Q: What is the target?

A: A DUF4180 domain-containing protein from Shinella kummerowiae. The binder is an antibody Fv. All structures and binding outcomes here are computed predictions, not laboratory measurements.

Q: The target sequence is: MDWIDMGGTKVLLLPVKGPQITTEADGNDVIGEAFSVEAELIAIPVERLGSSFLRLETRLAGTIFQKFVNYHLRCAIIGDIAPLLEGSKALRDFVRETNKGRSIWFVDDLDGLRAKLAREKA

The starting design is: VH: EVQLQQSGPELVKPGASVKISCKASGYTSTYYYINWMKQSPEKSLEWIGEIEVDTGETTDNQKFKAKATLTVDKSSSTAYMQLKSLTSEDSAVYYCARTPRVYWGQGTSVTVSS VL: DIVLTQSPASLAVSLGQRATISCRASESGSSSDDHIMQWYQQKPGQPPKVLIYATSNLASGVPARFSGSGSGTDFSLNIHPVEEDDIAMYFCQQISEKHITFGGGTKLEIK

A model of the two together, with the target as the first chain:
């Protein structure tokens, strides 16, 4: 099983090694896997993102995140994206605003994810 | 085991209101939604709306906005749909279903008869 | 709103053969050109049961003789080989802008 329990939240944790998410169809496959293990939240390591994913002009991240939201699946991107943030004000703004919500989060590591989930339940 | 238990069949007169319940059990996560569907005698399915259990926030199909009101009692894990001003066109089987993992309740038959 | 058009409305298939049910999403008023489709089976007197998540992913406990495919606006559910237990109504479903719509249904019968 690819899932773990984080304080009552069932999380599908994608392995660091594996196919990169480079197309909308790849996002659909992730949704399918989440449903097959009955996960509430999908944790995606940054290593699993293709180079185009967080380039906002491609619309790939926005499209895939919107599909997660439509299916009431939550998502956390796990890892260091500081180099990408330094190169793009649009991405900095996007990450900041997205992190204010409940559906899609960018966090540095799994402990950061656990902390966000714990604060939500407090 | 996740279960959705709906209230029993309703036989009501035109103009009345009815309140259908949907009790969730078997899973303790607070992050889920209850969706409501109408299945008319012709077997077509229509989405009425959804409610987020933790916050009570709803998203409604505009067609049903004046007909149906969705609420939730988080402490009992029970969602409710109130149908008002009933007519014979409201006679149908009504389902609740949870998401993100989809599981449907057994259905509640509503019959509006003079 | 997205209208889902299922065809055929009724389908009779011999045991062991292939059944194909199609579902086409309207493009009028569409917010996306690439939908994901779910498929449900409803046997008489029962609530719908999910068969396929996200176009092609079998739900837990669903036999491998069911498969889903498609992209854009054109989607299909395949059953091969058809068995007697497959006699049911089948519905496609999509979500767009947080709104759910269903196809009109397809009745599968055994010849």
């Amino acid at each position: 099983m690819d899932w773990i329990d984080m304080g009552g939240t069932k999380v599908l944790l994608l392995p660091v090694k594996g196919p990169q998410i480079t197309t909308e169809a790849d996002g659909n496959d992730v949704i399918g896997e989440a449903f097959s293990v009955e996960a509430e939240l999908i944790a995606i390591p940054v290593e699993r993102l293709g180079s185009s994913f967080l380039r906002l002009e491609t619309r790939l991240a926005g499209t895939i995140f919107q599909k997660f939201v439509n299916y009431h699946l939550r998502c956390a991107i796990i890892g260091d994206i500081a180099p990408l943030l330094e190169g793009s004000k649009a991405l900095r703004d996007f990450v900041r605003e997205t992190n204010k919500g409940r559906s899609i989060w960018f966090v540095d590591d799994l402990d950061g994810l656990r902390a966000k989930l714990a604060r939500e339940k407090a | 085991e996740v279960q959705l238990q709906q209230s029993g069949p309703e036989l009501v007169k035109p103009g009345a209101s009815v309140k259908i319940s949907c009790k969730a059990s078997g899973y303790t996560s607070t992050y889920y939604y209850i969706n409501w569907m109408k299945q008319s005698p012709e077997k077509s399915l229509e989405w009425i709306g959804e409610i987020e259990v933790d916050t009570g926030e709803t998203t409604d199909n505009q067609k049903f906005k004046a007909k149906a009101t969705l609420t939730v009692d988080k402490s009992s894990s029970t969602a409710y749909m109130q149908l008002k001003s009933l007519t014979s066109e409201d006679s149908a089987v009504y389902y609740c279903a949870r998401t993100p993992r989809v599981y449907w309740g057994q259905g509640t038959s509503v019959t509006v008869s003079s | 709103d997205i209208v889902l058009t299922q065809s055929p409305a009724s389908l009779a298939v011999s045991l062991g053969q292939r059944a194909t049910i199609s579902c086409r999403a309207s493009e009028s008023g569409s917010s996306s050109d690439d939908h994901i489709m779910q498929w449900y089976q409803q046997k008489p007197g029962q609530p719908p049961k999910v068969l396929i998540y996200a176009t092609s992913n079998l739900a837990s406990g669903v036999p491998a003789r069911f498969s889903g495919s498609g992209s854009g606006t054109d989607f299909s559910l395949n059953i091969h080989p058809v068995e007697e237990d497959d006699i049911a109504m089948y519905f496609c479903q999509q979500i767009s802008e947080k709104h759910i719509t269903f196809g009109g249904g397809t009745k599968l019968e055994i010849k």

Where does it sit?

A: Numbering runs sequentially along each chain, with H: for heavy, L: for light and no prefix for the target. The light chain covers a helical surface including I31, F35, K67 and Y71. The heavy chain meets loop residues E38, E40, H72 and R102, plus R74 on a strand.

Q: In CDR-H1, H:Y31 rests against R74, while L:A54 in CDR-L2 grazes N28, I31 and G32. Would H:Y31A/L:A54R count as affinity-maturing?

A: No, predicted affinity erodes sharply, and no reliable pose emerges. Losing the ring or crowding the helix with arginine could each be responsible.

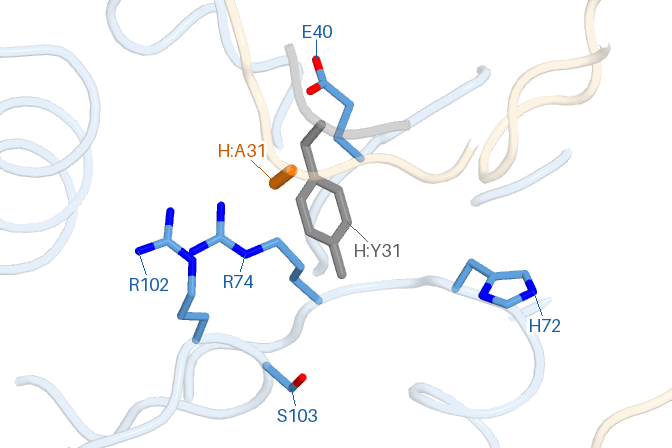
H:Y31A near E40, H72 and R74, with the old side chain gray, the new one orange and target residues blue. In every panel, a dashed line is a polar contact in that particular model; some don't hold up in repeat predictions, and the text doesn't count them.

Q: H:Y31 lies on R74, and its loop neighbor H:Y33 on H72. Which way does affinity move with H:Y31K/H:Y33D?

A: Far downward in the prediction, with no dependable placement. Two aromatic surfaces disappear together, and charged replacements probably cannot supply their packing.

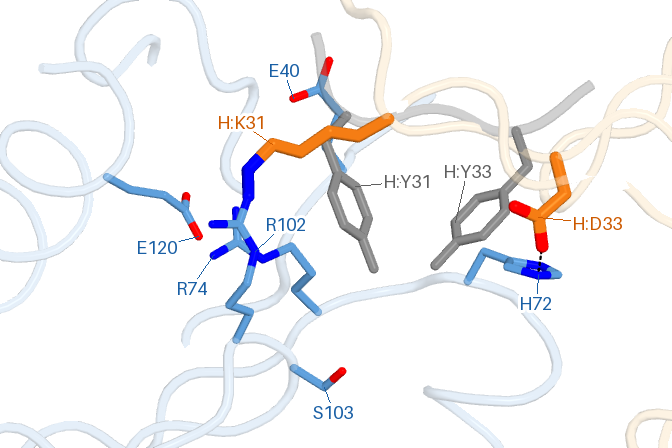
H:Y31K/H:Y33D near E40, H72, R74 and R102.

Q: L:I36 in CDR-L1 contacts N28, I31, K67 and Y71, with a backbone hydrogen bond to Y71. H:Y33 contacts H72. Does H:Y33S/L:I36P damage binding?

A: It does; predicted binding suffers badly and the pose is uncertain. Serine offers little packing surface, and proline may distort the loop.

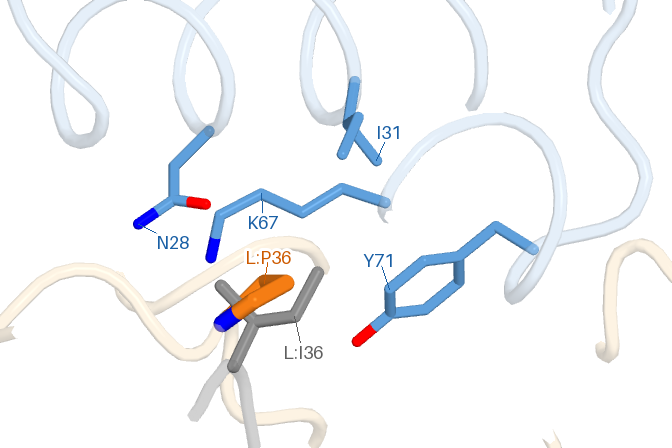
L:I36P beside N28, I31, K67 and Y71.

Q: Briefly, at those same positions: H:Y33F/L:I36E and binding?

A: It improves predicted binding, and this becomes the working design. H:F33 still lies against H72, so the hydroxyl seems dispensable. L:E36 forms a salt bridge with K67 and contacts N70 and Y71, while H:Y31 and L:A54 gain hydrogen bonds. The charge pairing plausibly helps, though neither substitution is tested alone.

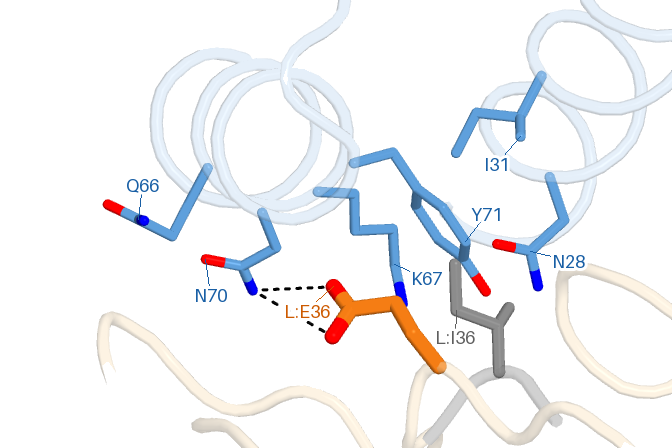
L:I36E among K67, N70 and Y71.

Q: H:Y31 now touches E40 and R74 and hydrogen-bonds to the H72 backbone. L:S96 in CDR-L3 brushes N70. Is H:Y31E/L:S96W tolerated without loss of affinity?

A: No, much predicted affinity is lost. H:E31 pairs with R74 and K121, but sits near negatively charged E120 and lacks the bond to H72. L:W96 finds no lasting contact. The new salt bridges apparently cannot offset the losses.

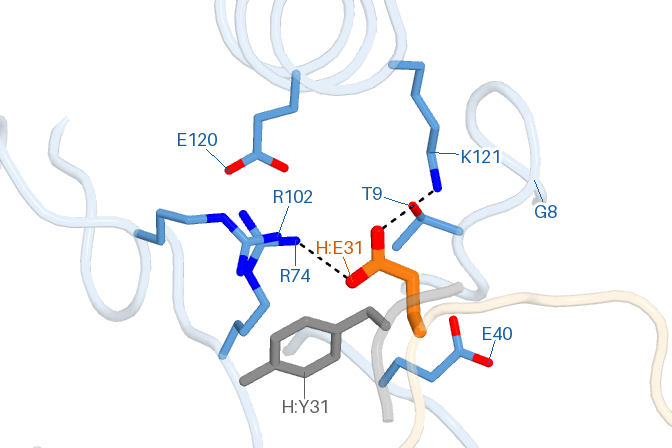
H:Y31E near E40, R74, E120 and K121.

Q: H:R101 in CDR-H3 makes a salt bridge with E38 and a hydrogen bond to the F35 backbone. L:E36 pairs with K67. Would H:R101K/L:E36K mature affinity?

A: No, computed affinity drops steeply. H:K101 touches E38 but makes neither bond, and L:K36 disengages. Lysine probably cannot reproduce arginine's bonding geometry, and K67 may repel L:K36.

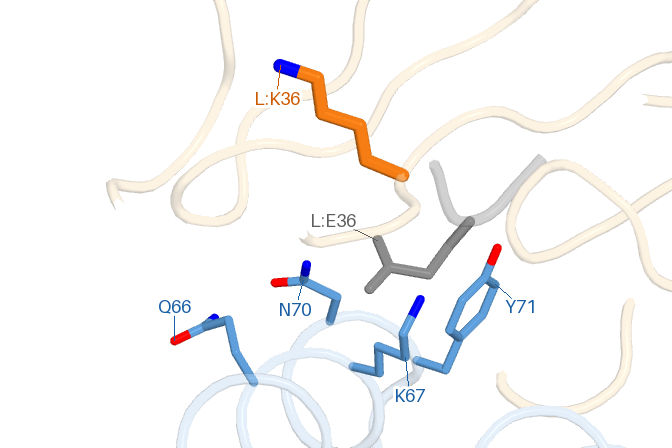
L:E36K beside Q66, K67, N70 and Y71.

Q: With H:Y31 against E40, H72 and R74, and H:R101 holding F35 and E38, where does H:Y31W/H:R101F take affinity?

A: A long way down, as modelled. H:W31 keeps only R74, and H:F101 has no stable partner. Aromatic bulk alone seems a poor replacement for these polar interactions.

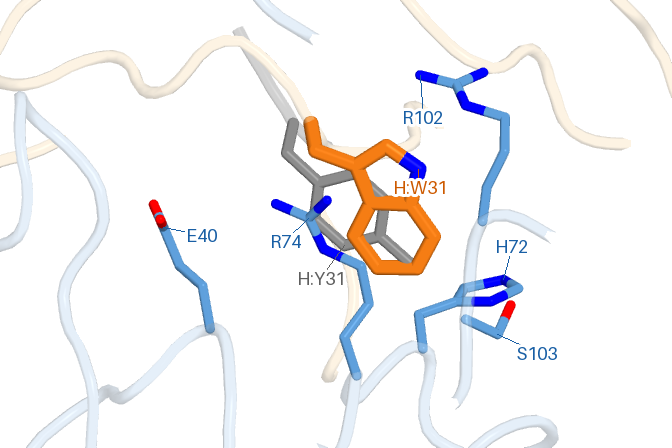
H:Y31W near E40, H72 and R74.

Q: L:N57 in CDR-L2 hydrogen-bonds to the N28 backbone and sits against G32. Assess whether L:N57F damages binding.

A: It does; predicted binding weakens. The ring retains the G32 contact but cannot make that hydrogen bond, a likely cost despite new bonds elsewhere.

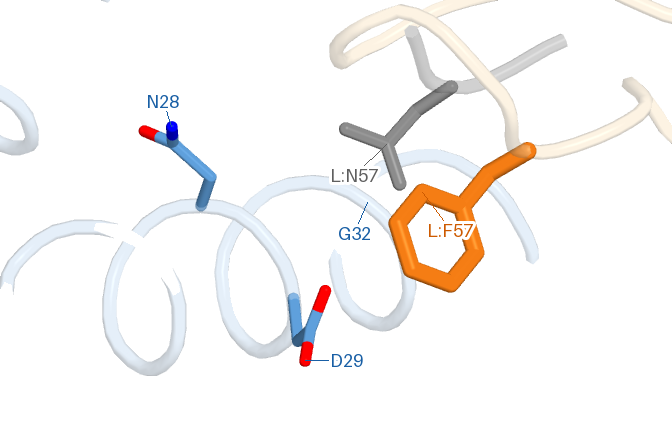
L:N57F beside N28, D29 and G32.

Q: H:Y103 in CDR-H3 hydrogen-bonds to E38, and H:Y31 still meets E40, H72 and R74. What does H:Y31K/H:Y103G do to binding?

A: It severely impairs predicted binding, leaving no trustworthy pose. Removing both tyrosines probably costs packing and hydrogen bonds together.

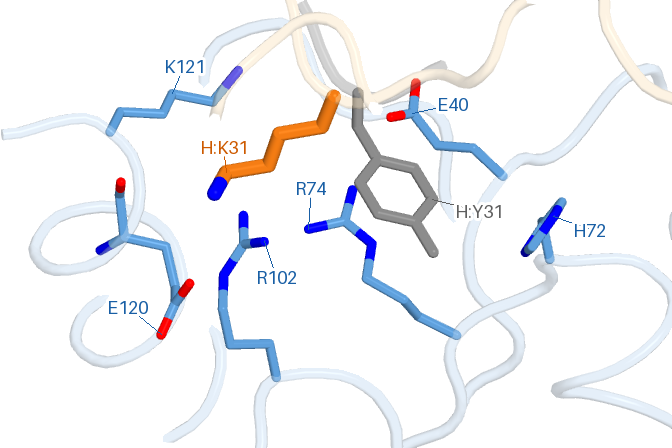
H:Y31K near E40, H72 and R74, with the variant laid onto the earlier design's pose.

Q: H:F33 rests on H72, and L:S31 in CDR-L1 skims R59 and T63. Is H:F33M/L:S31I tolerated?

A: No, predicted affinity falls heavily, and the complex cannot be placed reliably. H72 may prefer a flat ring to flexible methionine, though the isoleucine could also be responsible.

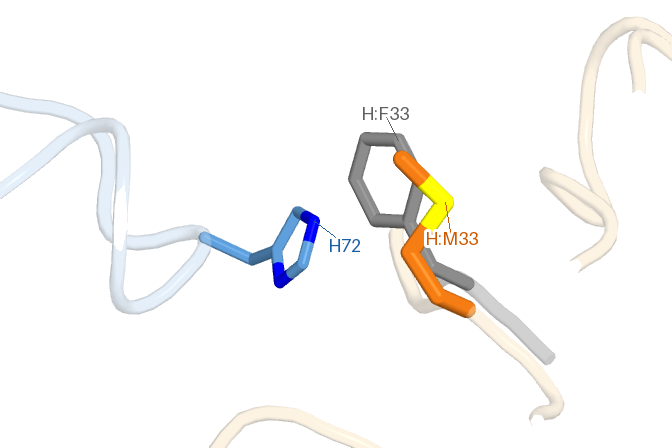
H:F33M beside H72.

Q: L:M37 in CDR-L1 makes only glancing contact with Y71. Would L:M37Y be an affinity-maturing change?

A: Yes, it matures predicted affinity and joins the working design. L:Y37 itself still hardly reaches Y71. However, L:Q38 and L:A54 gain contacts with Y71, and L:D34 gains a backbone hydrogen bond to N70 and no longer sits near the like charge of E24. The tyrosine may act indirectly by repositioning its neighbors.

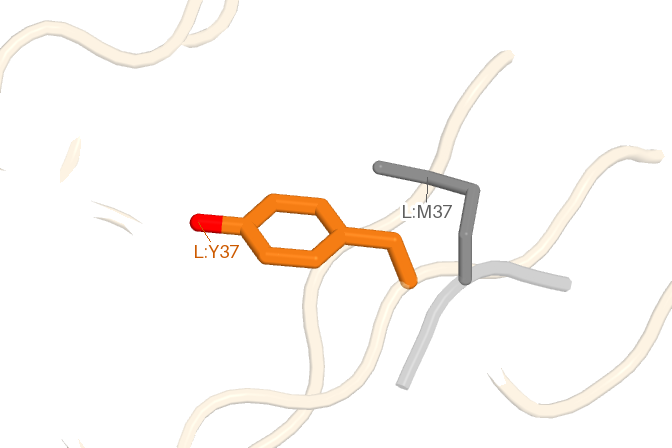
L:M37Y, with no target residue close enough to be drawn.

Q: L:S31 now hydrogen-bonds to E24, and H:Y31 retains E40, H72 and R74. Which direction does affinity move with H:Y31D/L:S31A?

A: Downward, in the prediction. H:D31 bonds to T9 and K121 but puts negative charge beside E40. L:A31 loses E24, and the H:R101 salt bridge to E38 breaks. Any of these could contribute.

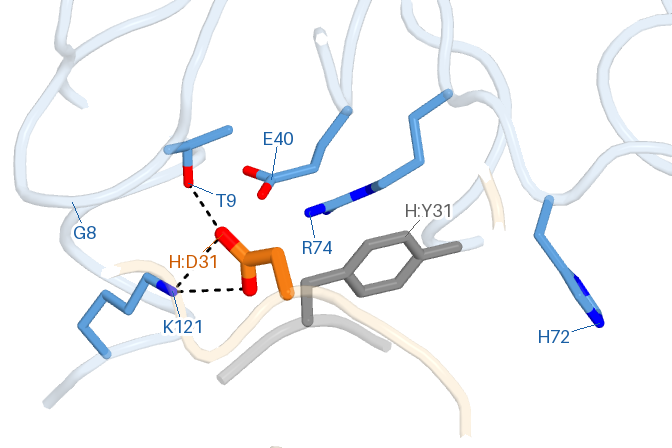
H:Y31D near T9, E40, R74 and K121.

Q: Framework residue L:Y53 lies against F35 and Y71. Does L:Y53R harm binding?

A: It does; predicted binding suffers greatly. Arginine keeps F35 but loses Y71, and the hydrogen bonds from L:Q38 to Y71 and from H:Y31 to H72 disappear. This single substitution suggests that the aromatic patch needs a ring, which may steady the wider interface.

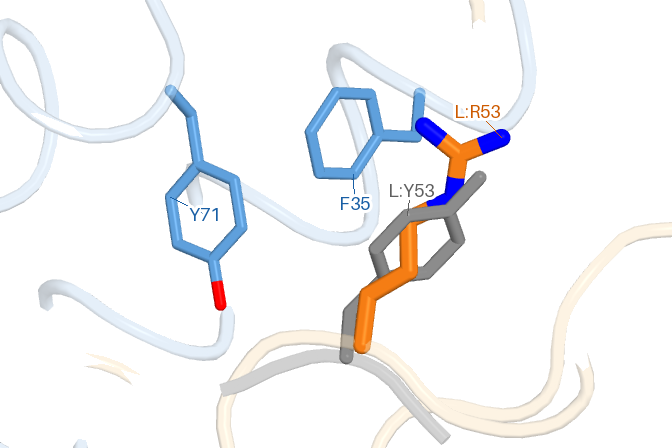
L:Y53R beside F35 and Y71.

Q: H:F33 contacts H72, while L:N57 now only grazes N28 and D29. Briefly: H:F33G/L:N57M and binding?

A: It strongly impairs modelled binding. H:G33 scarcely reaches H72, L:M57 stays peripheral, and the H:Y31 bond to H72 and H:R101 salt bridge are lost. The missing ring is a plausible cause, but is not isolated.

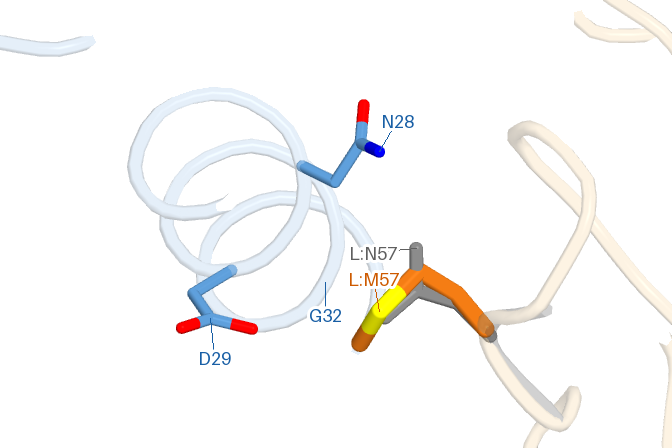
L:N57M near N28, D29 and G32.

Q: In CDR-L1, L:D34 touches Q66 and bonds to N70 through its backbone. L:Q38 contacts and hydrogen-bonds to Y71. Is L:D34G/L:Q38L tolerated without loss of affinity?

A: Yes, predicted affinity even improves, and both substitutions enter the working design. L:G34 keeps the backbone bond, and L:L38 rests against Y71, which now hydrogen-bonds to L:E36. L:Y53 gains contact with I31 and a bond to the G32 backbone. Glycine may ease the loop's fit while leucine suits the ring, but their contributions cannot be separated.

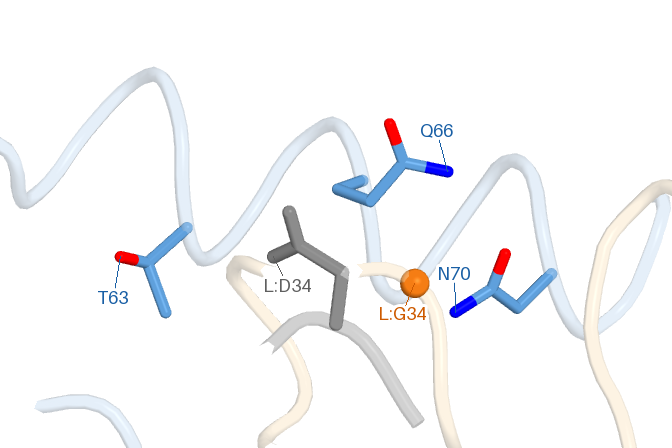
L:D34G near T63, Q66 and N70.

Q: H:R101 lies against and bonds to both F35 and E38. L:T55 in CDR-L2 has no lasting target contact. Would H:R101F/L:T55V mature affinity?

A: No, predicted affinity erodes. Neither new residue holds the target, and H:R98 also loses its salt bridge to E38. Leaving that acid without its positive partners is the likeliest reason.

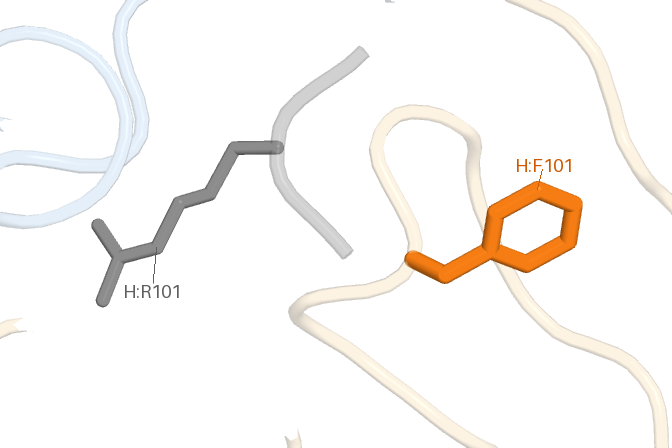
H:R101F, with the old binder laid onto the new pose and no target residue close enough to be drawn.

Q: Which design is best overall?

A: The one carrying H:Y33F/L:D34G/L:I36E/L:M37Y/L:Q38L. It is predicted to bind far better than the start, with a confidently modelled interface. Its sequence is: VH: EVQLQQSGPELVKPGASVKISCKASGYTSTYYFINWMKQSPEKSLEWIGEIEVDTGETTDNQKFKAKATLTVDKSSSTAYMQLKSLTSEDSAVYYCARTPRVYWGQGTSVTVSS VL: DIVLTQSPASLAVSLGQRATISCRASESGSSSDGHEYLWYQQKPGQPPKVLIYATSNLASGVPARFSGSGSGTDFSLNIHPVEEDDIAMYFCQQISEKHITFGGGTKLEIK

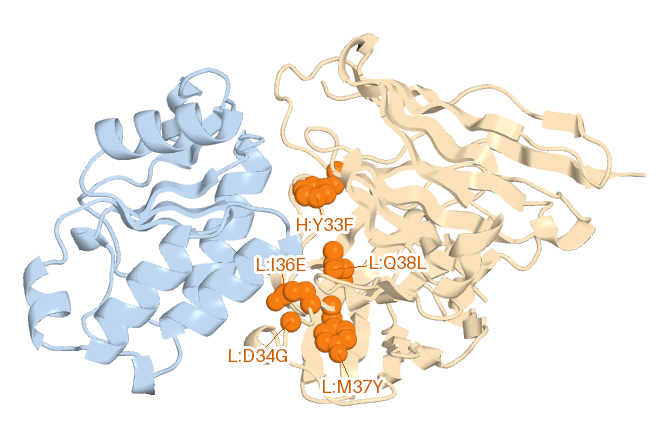
The whole final complex, with the target pale blue, the binder pale orange and side chains that differ from the start as orange spheres.

Q: What does this target want from a binder?

A: The predictions favor aromatic rings at three places: H:Y31 against E40 and R74, H:F33 against H72, and L:Y53 against F35 and Y71. They also favor complementary charges, with H:R98 and H:R101 at E38, H:E52 at R102 and L:E36 at K67. Around N70 and Y71, they favor glycine at L:34, leucine at L:38 and a supporting tyrosine at L:37.

They disfavor arginine at L:53 and phenylalanine at L:57, each tested alone. Paired substitutions also argue, less directly, against replacing H:Y31 or H:R101, removing the ring at H:33, or putting proline or lysine at L:36.